Designing a minibinder against a LemA family protein

A phenylalanine stands out on the helical surface of this target, a LemA family protein from Verrucomicrobiota. It sits in a stretch of hydrophobic side chains bordered by charged ones, facing a 94-residue helical minibinder. All structures here are predicted, and the binding outcomes are computed from their interfaces rather than measured.

Target sequence: MALLFLSLVINVGLAYQYVKLARMARQGASEILALNERVAAANRDRAVLQALALESIKYAATNREMLRAISPFFPTFQRLGINVNTNPPAGQRPNPSRP

Starting binder: SEEEEKDEEAMILLEFALPVFKVLKKHDPKLLSKMVKKIKEFHPELGKIFEVLIETGNVEEAEKLYVELLKKNGFSEKSIEKERKNFQEIAALL

Here is the predicted structure of the unmutated complex.
Amino acid sequence: MALLFLSLVINVGLAYQYVKLARMARQGASEILALNERVAAANRDRAVLQALALESIKYAATNREMLRAISPFFPTFQRLGINVNTNPPAGQRPNPSRP
Amino acid sequence: SEEEEKDEEAMILLEFALPVFKVLKKHDPKLLSKMVKKIKEFHPELGKIFEVLIETGNVEEAEKLYVELLKKNGFSEKSIEKERKNFQEIAALL
């Protein structure tokens, strides 16, 4: 019961993007395109969160106001499985002495 | 927790984004504009809401767009009212 409602609630977030998919269907989009759009929509929400978290954390390294603003959200990111690793792409070779 | 899960990711995105945007609007508006454009690419309606908040400062218009978004996604009126008030509280931090 709760899991079915949970799935429905998640689908409401995806239905936000799904309304967009429905417009594409009226434009003659294929069944396969519609399925890909639903998967892409779910990935978009998570990608936006992760990109925003990463950029704000980078900015927080040099701005205390940003650090204060984002600090309450760190447990939320862990709960959602959002990767907020501080290894930037340019410096992704971590020092062996640090885990 | 059925009602908590139906809009959790969108609400978390809003709750997180607004304080971040407040800081960036003050300190690095070019980065803010870049982030909002990126969000619009992935999530046009949500990106529009953020754009209205940040670029025009029109909290009432952005709130209306958010409420319209929730209605289109079939949220109940009770849930919409809860989210509207949460939106107002977070936006007031801007």

That phenylalanine is target Phe73, which lies against the binder's first helix. Each design is made from, and compared with, the best one so far, called the current lead.

1. The edit p.Val23Tyr replaces a helix 1 valine that rests against target Glu65 and Met66. It is predicted to impair binding. The model no longer settles on a reliable complex, so there are no new contacts to read. The ring may be too large for the space valine fills.

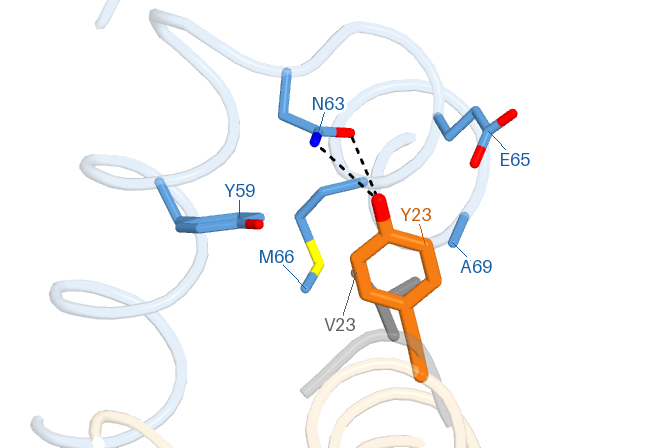
The edit p.Val23Tyr, with the old side chain in gray, the new one in orange, and target Tyr59, Glu65, Met66 and Ala69 in blue. Each close-up shows one of several predicted models, with close polar atoms joined by dashes; the text goes by what most predictions agree on, which may be fewer bonds.

2. In helix 2, p.Ile39Val trims a side chain that touches target Val48. Predicted binding is about the same, and the starting binder remains the current lead. The pose shifts and valine meets both Val48 and Leu52 of the target, which may make up for the lost carbon.

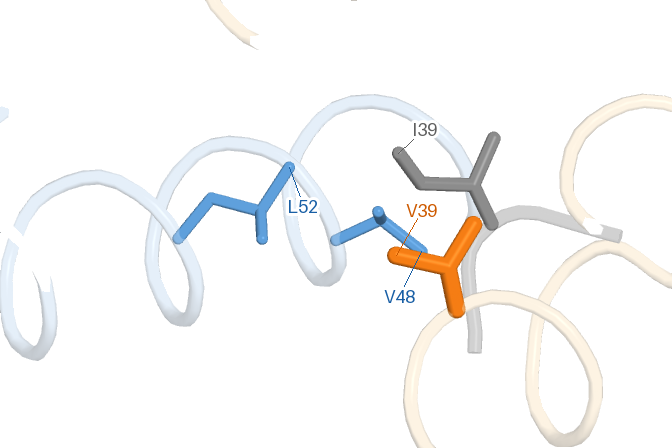
The edit p.Ile39Val beside target Val48 and Leu52.

3. Binder Val20, in helix 1, sits against target Ser56 and Met66, and p.Val20Tyr enlarges it. The predicted effect is negative. The binder cannot be placed with confidence, suggesting that this spot near Met66 also lacks room for a ring.

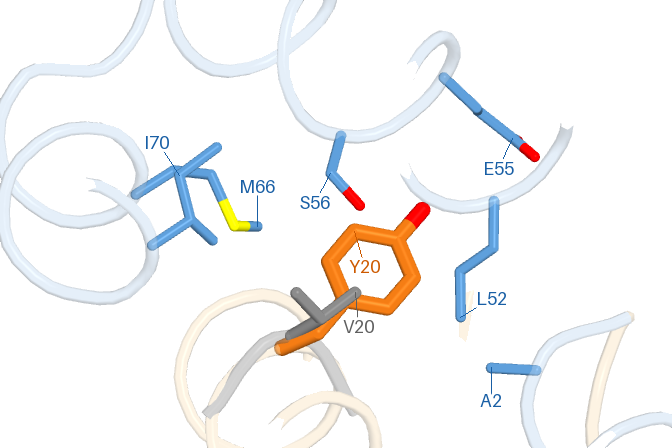
The edit p.Val20Tyr with target Leu52, Glu55, Ser56, Met66 and Ile70.

4. This design combines p.Ile12Ala and p.Val23Pro in helix 1, where Ile12 contacts target Thr76 and Leu80, and Val23 contacts target Glu65 and Met66. The pair is predicted to impair binding, and no dependable pose emerges. Alanine removes hydrophobic surface and proline can distort a helix, so either or both could be responsible.

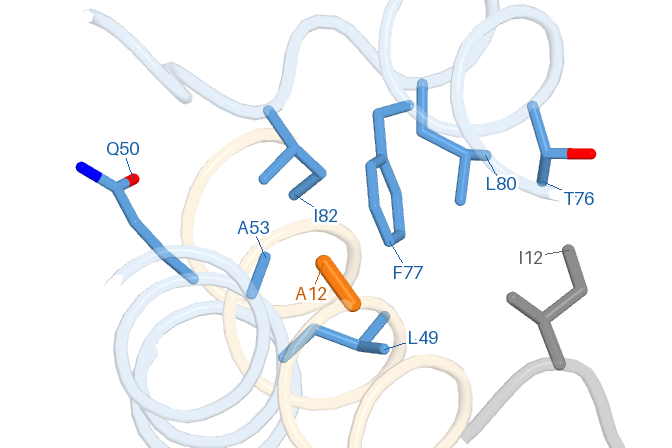
The edit p.Ile12Ala, laid onto the earlier pose, near target Leu49, Thr76, Phe77 and Leu80.

5. Here p.Lys6Arg comes with p.Phe42Ile. Lys6, in helix 1, has no lasting contact with the target, while Phe42, in helix 2, leans on target Val48. The predicted effect is strongly positive, and this becomes the current lead. The pose shifts, with Ile42 against target Ala47 and Val48 and Arg6 still unengaged. Binder Lys38 gains a salt bridge to target Glu55, Ile39 reaches target Leu52, and His43 meets target Arg44. The smaller isoleucine plausibly lets helix 2 settle against the target, although neither edit is tested alone.

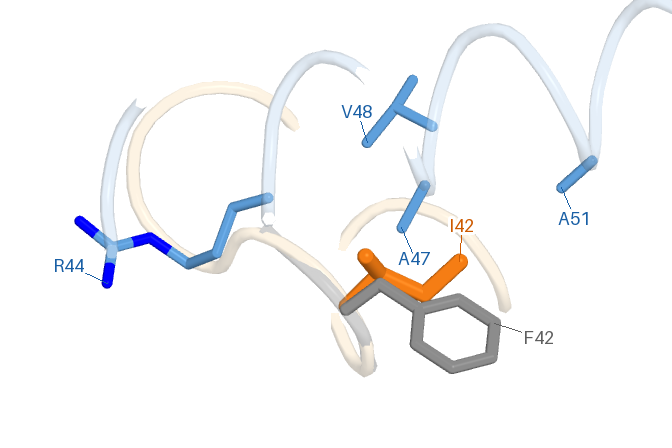
The edit p.Phe42Ile, with the old binder laid onto the new pose, beside target Arg44, Ala47, Val48 and Ala51.

6. The edit p.Glu9Phe replaces a helix 1 glutamate that touches target Leu80 in the current lead. It is predicted to improve binding and is carried forward. The ring keeps Leu80 and adds target Asp45, Arg46 and Leu49, while binder Leu13 loses target Val48. Phenylalanine probably covers the leucines better than a carboxylate can, and it removes a negative charge near Asp45.

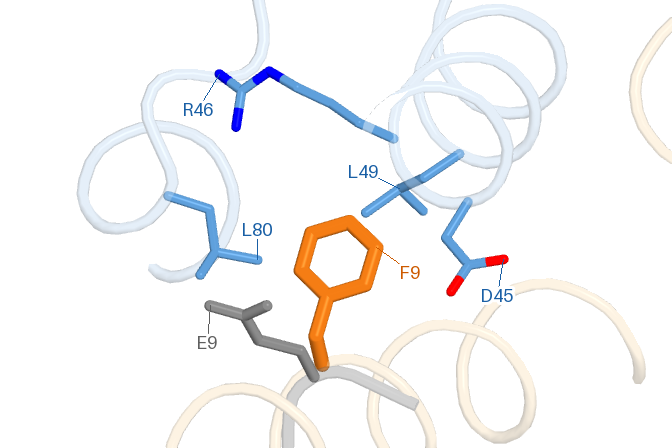
The edit p.Glu9Phe among target Asp45, Arg46, Leu49 and Leu80.

7. Binder Pro19 lies within helix 1 and makes no consistent target contact. With p.Pro19Lys the predicted effect is positive, so this design takes over as the current lead. Lysine lies against target Phe73, and binder Leu13 picks up target Asp45 and regains Val48. Replacing proline restores a backbone amide hydrogen, so a more regular helix and some cover for Phe73 may matter more than the charge.

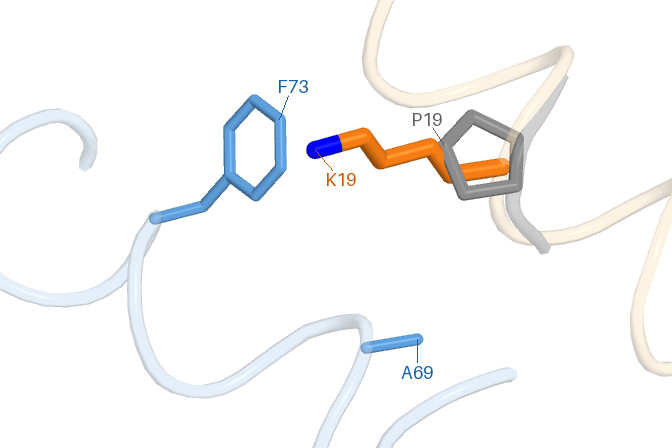
The edit p.Pro19Lys next to target Ala69 and Phe73.

8. The edit p.Ile12Val shortens the helix 1 residue facing target Thr76 and Leu80. The predicted effect is neutral, and the edit is not kept. Valine holds on to the same partners, so isoleucine's extra carbon seems dispensable.

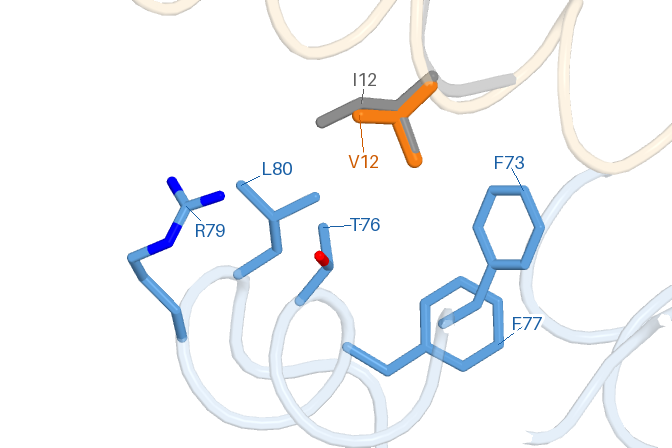
The edit p.Ile12Val with target Phe73, Thr76, Phe77, Arg79 and Leu80.

9. In helix 4, p.Val59Thr puts a hydroxyl at a position away from the interface. Predicted binding hardly moves, and the current lead stands. Threonine does not engage the target either, and its similar shape probably suits the fold.

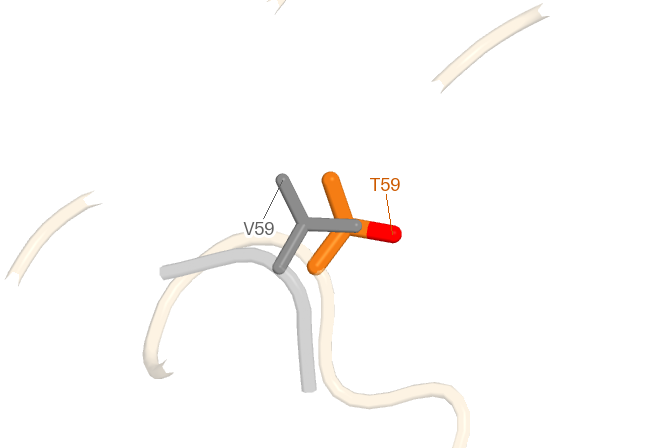
The edit p.Val59Thr, with no target residue near enough to draw.

10. Binder His27, at the end of helix 1, hydrogen-bonds to target Glu65. The edit p.His27Asn is predicted to leave binding essentially unchanged, so histidine stays. Asparagine bonds to the same glutamate, suggesting that an amide can do the ring's job.

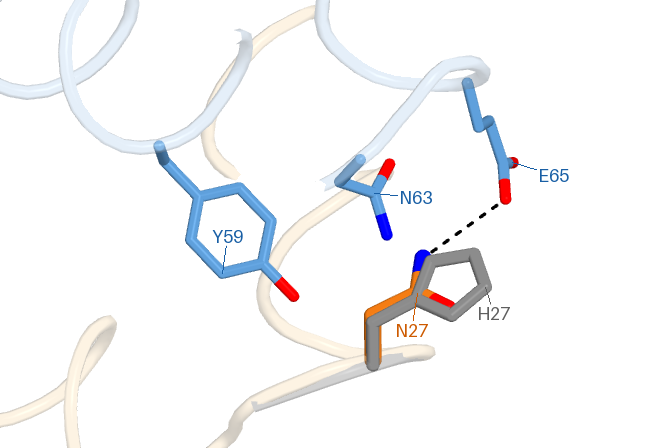
The edit p.His27Asn near target Tyr59, Asn63 and Glu65.

11. With p.Ala10Met, a helix 1 alanine that has no regular target partner gives way to a long, flexible side chain. The predicted effect is negligible, and the edit is dropped. Methionine reaches target Asp45, but a nonpolar group probably gains little against a charged one.

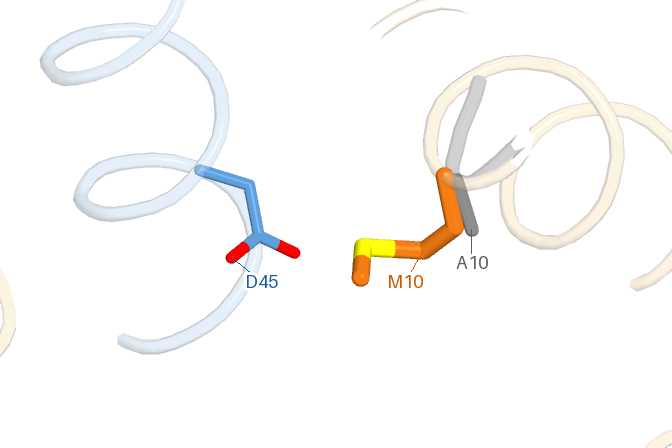
The edit p.Ala10Met beside target Asp45.

12. This design pairs p.His27Asn with p.Asn73Ser. Binder His27 bonds to target Glu65, and binder Asn73, in helix 4, only grazes target Ala41. Predicted binding is level with the current lead, which stays. Asn27 keeps the hydrogen bond and touches target Tyr59, while Ser73 falls out of contact. Both changes appear too peripheral or conservative to register.

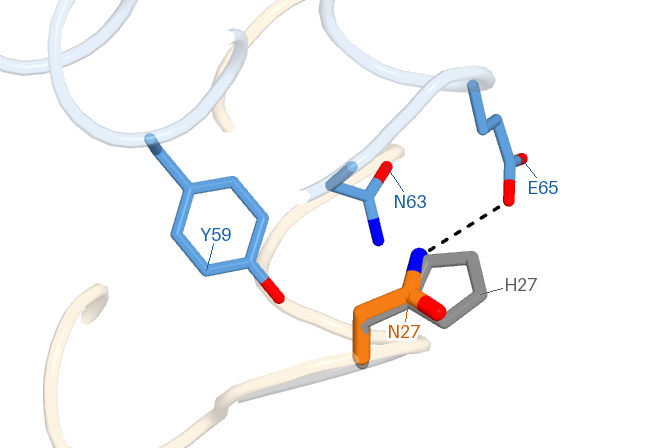
The edit p.His27Asn in the paired design, with target Tyr59, Asn63 and Glu65.

13. The edit p.Ile12Tyr puts an aromatic ring where isoleucine meets target Thr76 and Leu80. It is predicted to impair binding. Tyrosine keeps those partners, adds target Leu49, Phe73 and Phe77, and hydrogen-bonds to the Phe73 backbone. However, the salt bridges from binder Glu8 to target Arg79 and from binder Lys38 to target Glu55 disappear. The ring may nudge the binder out of alignment, costing more elsewhere than it gains locally.

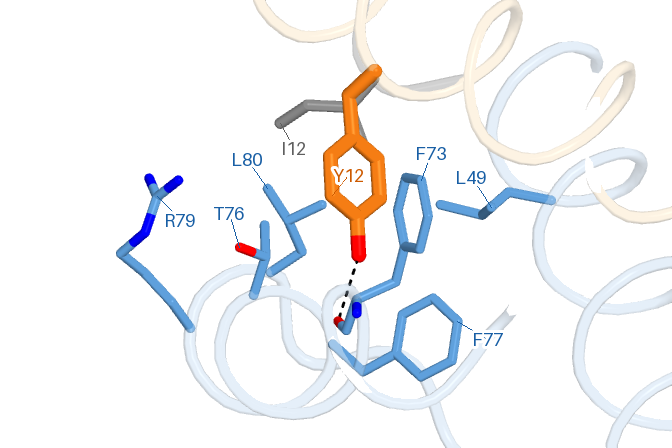
The edit p.Ile12Tyr among target Leu49, Phe73, Thr76, Phe77, Arg79 and Leu80.

14. Binder Phe16, in the middle of helix 1, nestles among target Leu49, Leu52, Ala53, Ile70, Phe73 and Phe77. For p.Phe16Asp, the predicted effect is strongly negative. The model finds no convincing arrangement of the complex. Aspartate would leave this hydrophobic pocket largely empty and bring a charge into it, which likely explains the loss.

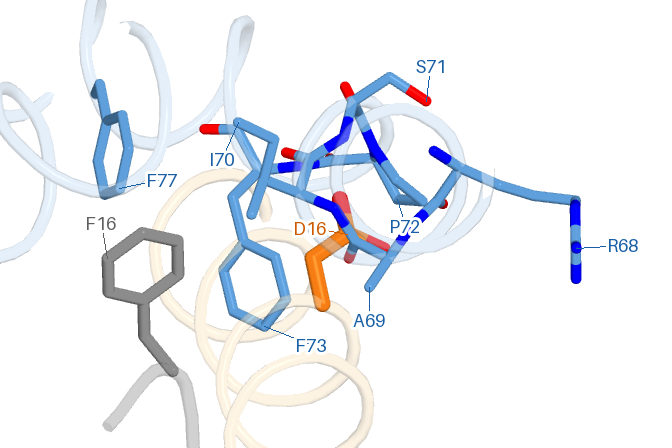
The edit p.Phe16Asp, laid onto the earlier pose, near target Ala69, Ile70, Phe73 and Phe77.

15. Now p.Asn73Ser appears alone, at the helix 4 residue that brushes target Ala41. It is predicted to make no real difference and is not adopted. Serine has no stable target partner, so the original contact probably contributes little.

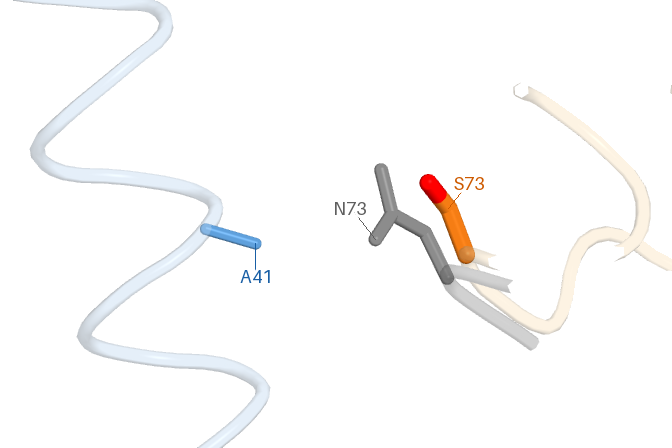
The edit p.Asn73Ser near target Ala41.

16. Here p.His43Ser accompanies p.Asn73Ser. Binder His43, in the loop after helix 2, rests on target Arg44 and hydrogen-bonds to target Asp45, while Asn73 skims target Ala41. Together the edits are predicted to impair binding. Ser43 still touches Arg44 but loses the bond to Asp45, and Ser73 forms a hydrogen bond to Arg44. Since p.Asn73Ser alone is neutral, losing the histidine and its bond is the likely cause.

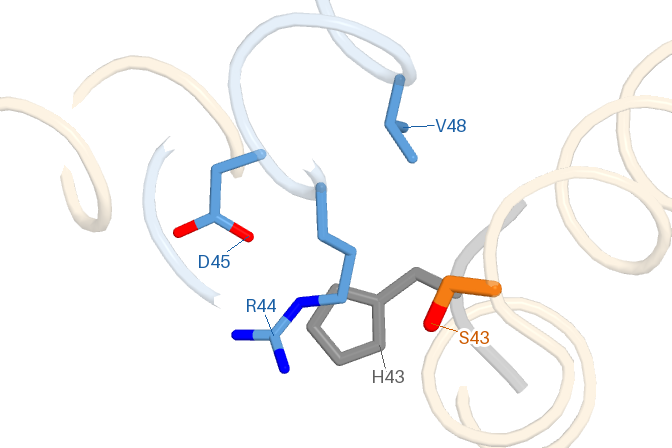
The edit p.His43Ser with target Arg44, Asp45 and Val48.

17. In helix 1, p.Ala17Ser joins p.Lys19Val. Ala17 lightly touches target Leu52, and Lys19 lies on target Phe73. The predicted effect is about neutral, leaving the current lead in place. Ser17 stays just within reach of Leu52, Val19 contacts target Ala69 and Phe73, and binder Phe21 loses Leu52. Position 19 apparently does not need a charge, though the edits could be offsetting each other.

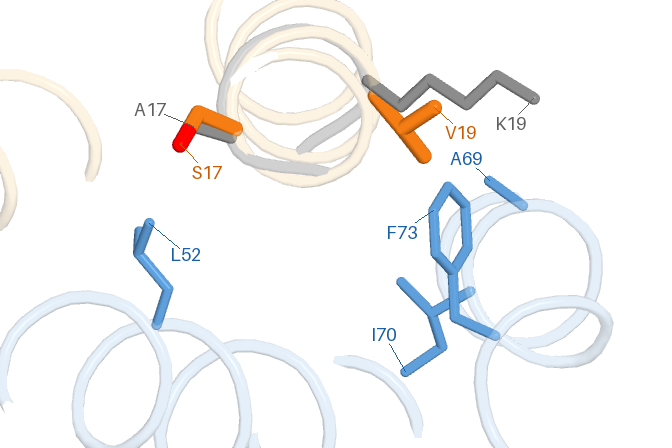
The edits p.Lys19Val and p.Ala17Ser with target Leu52, Ala69, Ile70 and Phe73.

The best overall is design 7, which carries p.Lys6Arg, p.Glu9Phe, p.Pro19Lys and p.Phe42Ile and is predicted to bind far better than the starting binder.

Final sequence: SEEEERDEFAMILLEFALKVFKVLKKHDPKLLSKMVKKIKEIHPELGKIFEVLIETGNVEEAEKLYVELLKKNGFSEKSIEKERKNFQEIAALL

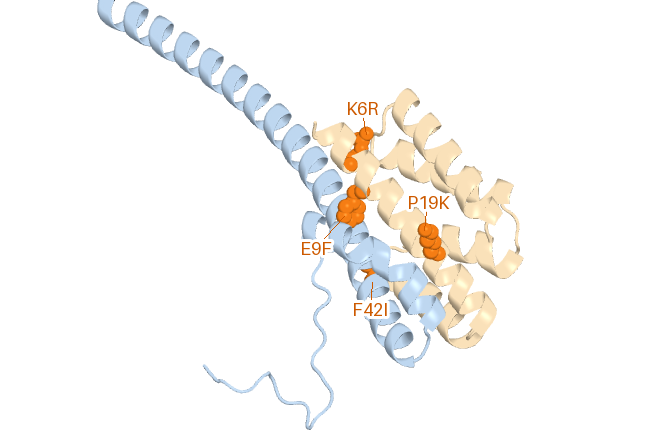
The whole final complex, with the target in pale blue, the binder in pale orange and the side chains that differ from the start as orange spheres.

The predictions favor a binder whose first helix lays a fitted hydrophobic face along the target. Binder Phe16 fills the central pocket beside target Phe73, and Phe9 covers target Leu49 and Leu80. Compact branched side chains suit the neighboring binder positions: isoleucine or valine at 12, and valine at 20 and 23. At binder position 19, lysine is favored over proline, and valine appears tolerated. Helix 2 covers target Ala47, Val48 and Leu52 with Ile39 and Ile42, although the benefit of Ile42 is seen only alongside Arg6.

Around that core, the favored design pairs binder Glu8, Lys26 and Lys38 with target Arg79, Glu65 and Glu55, respectively. It also offers hydrogen bonds from His43 to target Asp45 and from position 27, where histidine or asparagine serves, to target Glu65. The predictions argue against aspartate at binder position 16, tyrosine at 12, 20 or 23, and probably a short serine at 43 or proline within helix 1. Added contacts appear to help when their chemistry matches the surface and the surrounding salt bridges survive.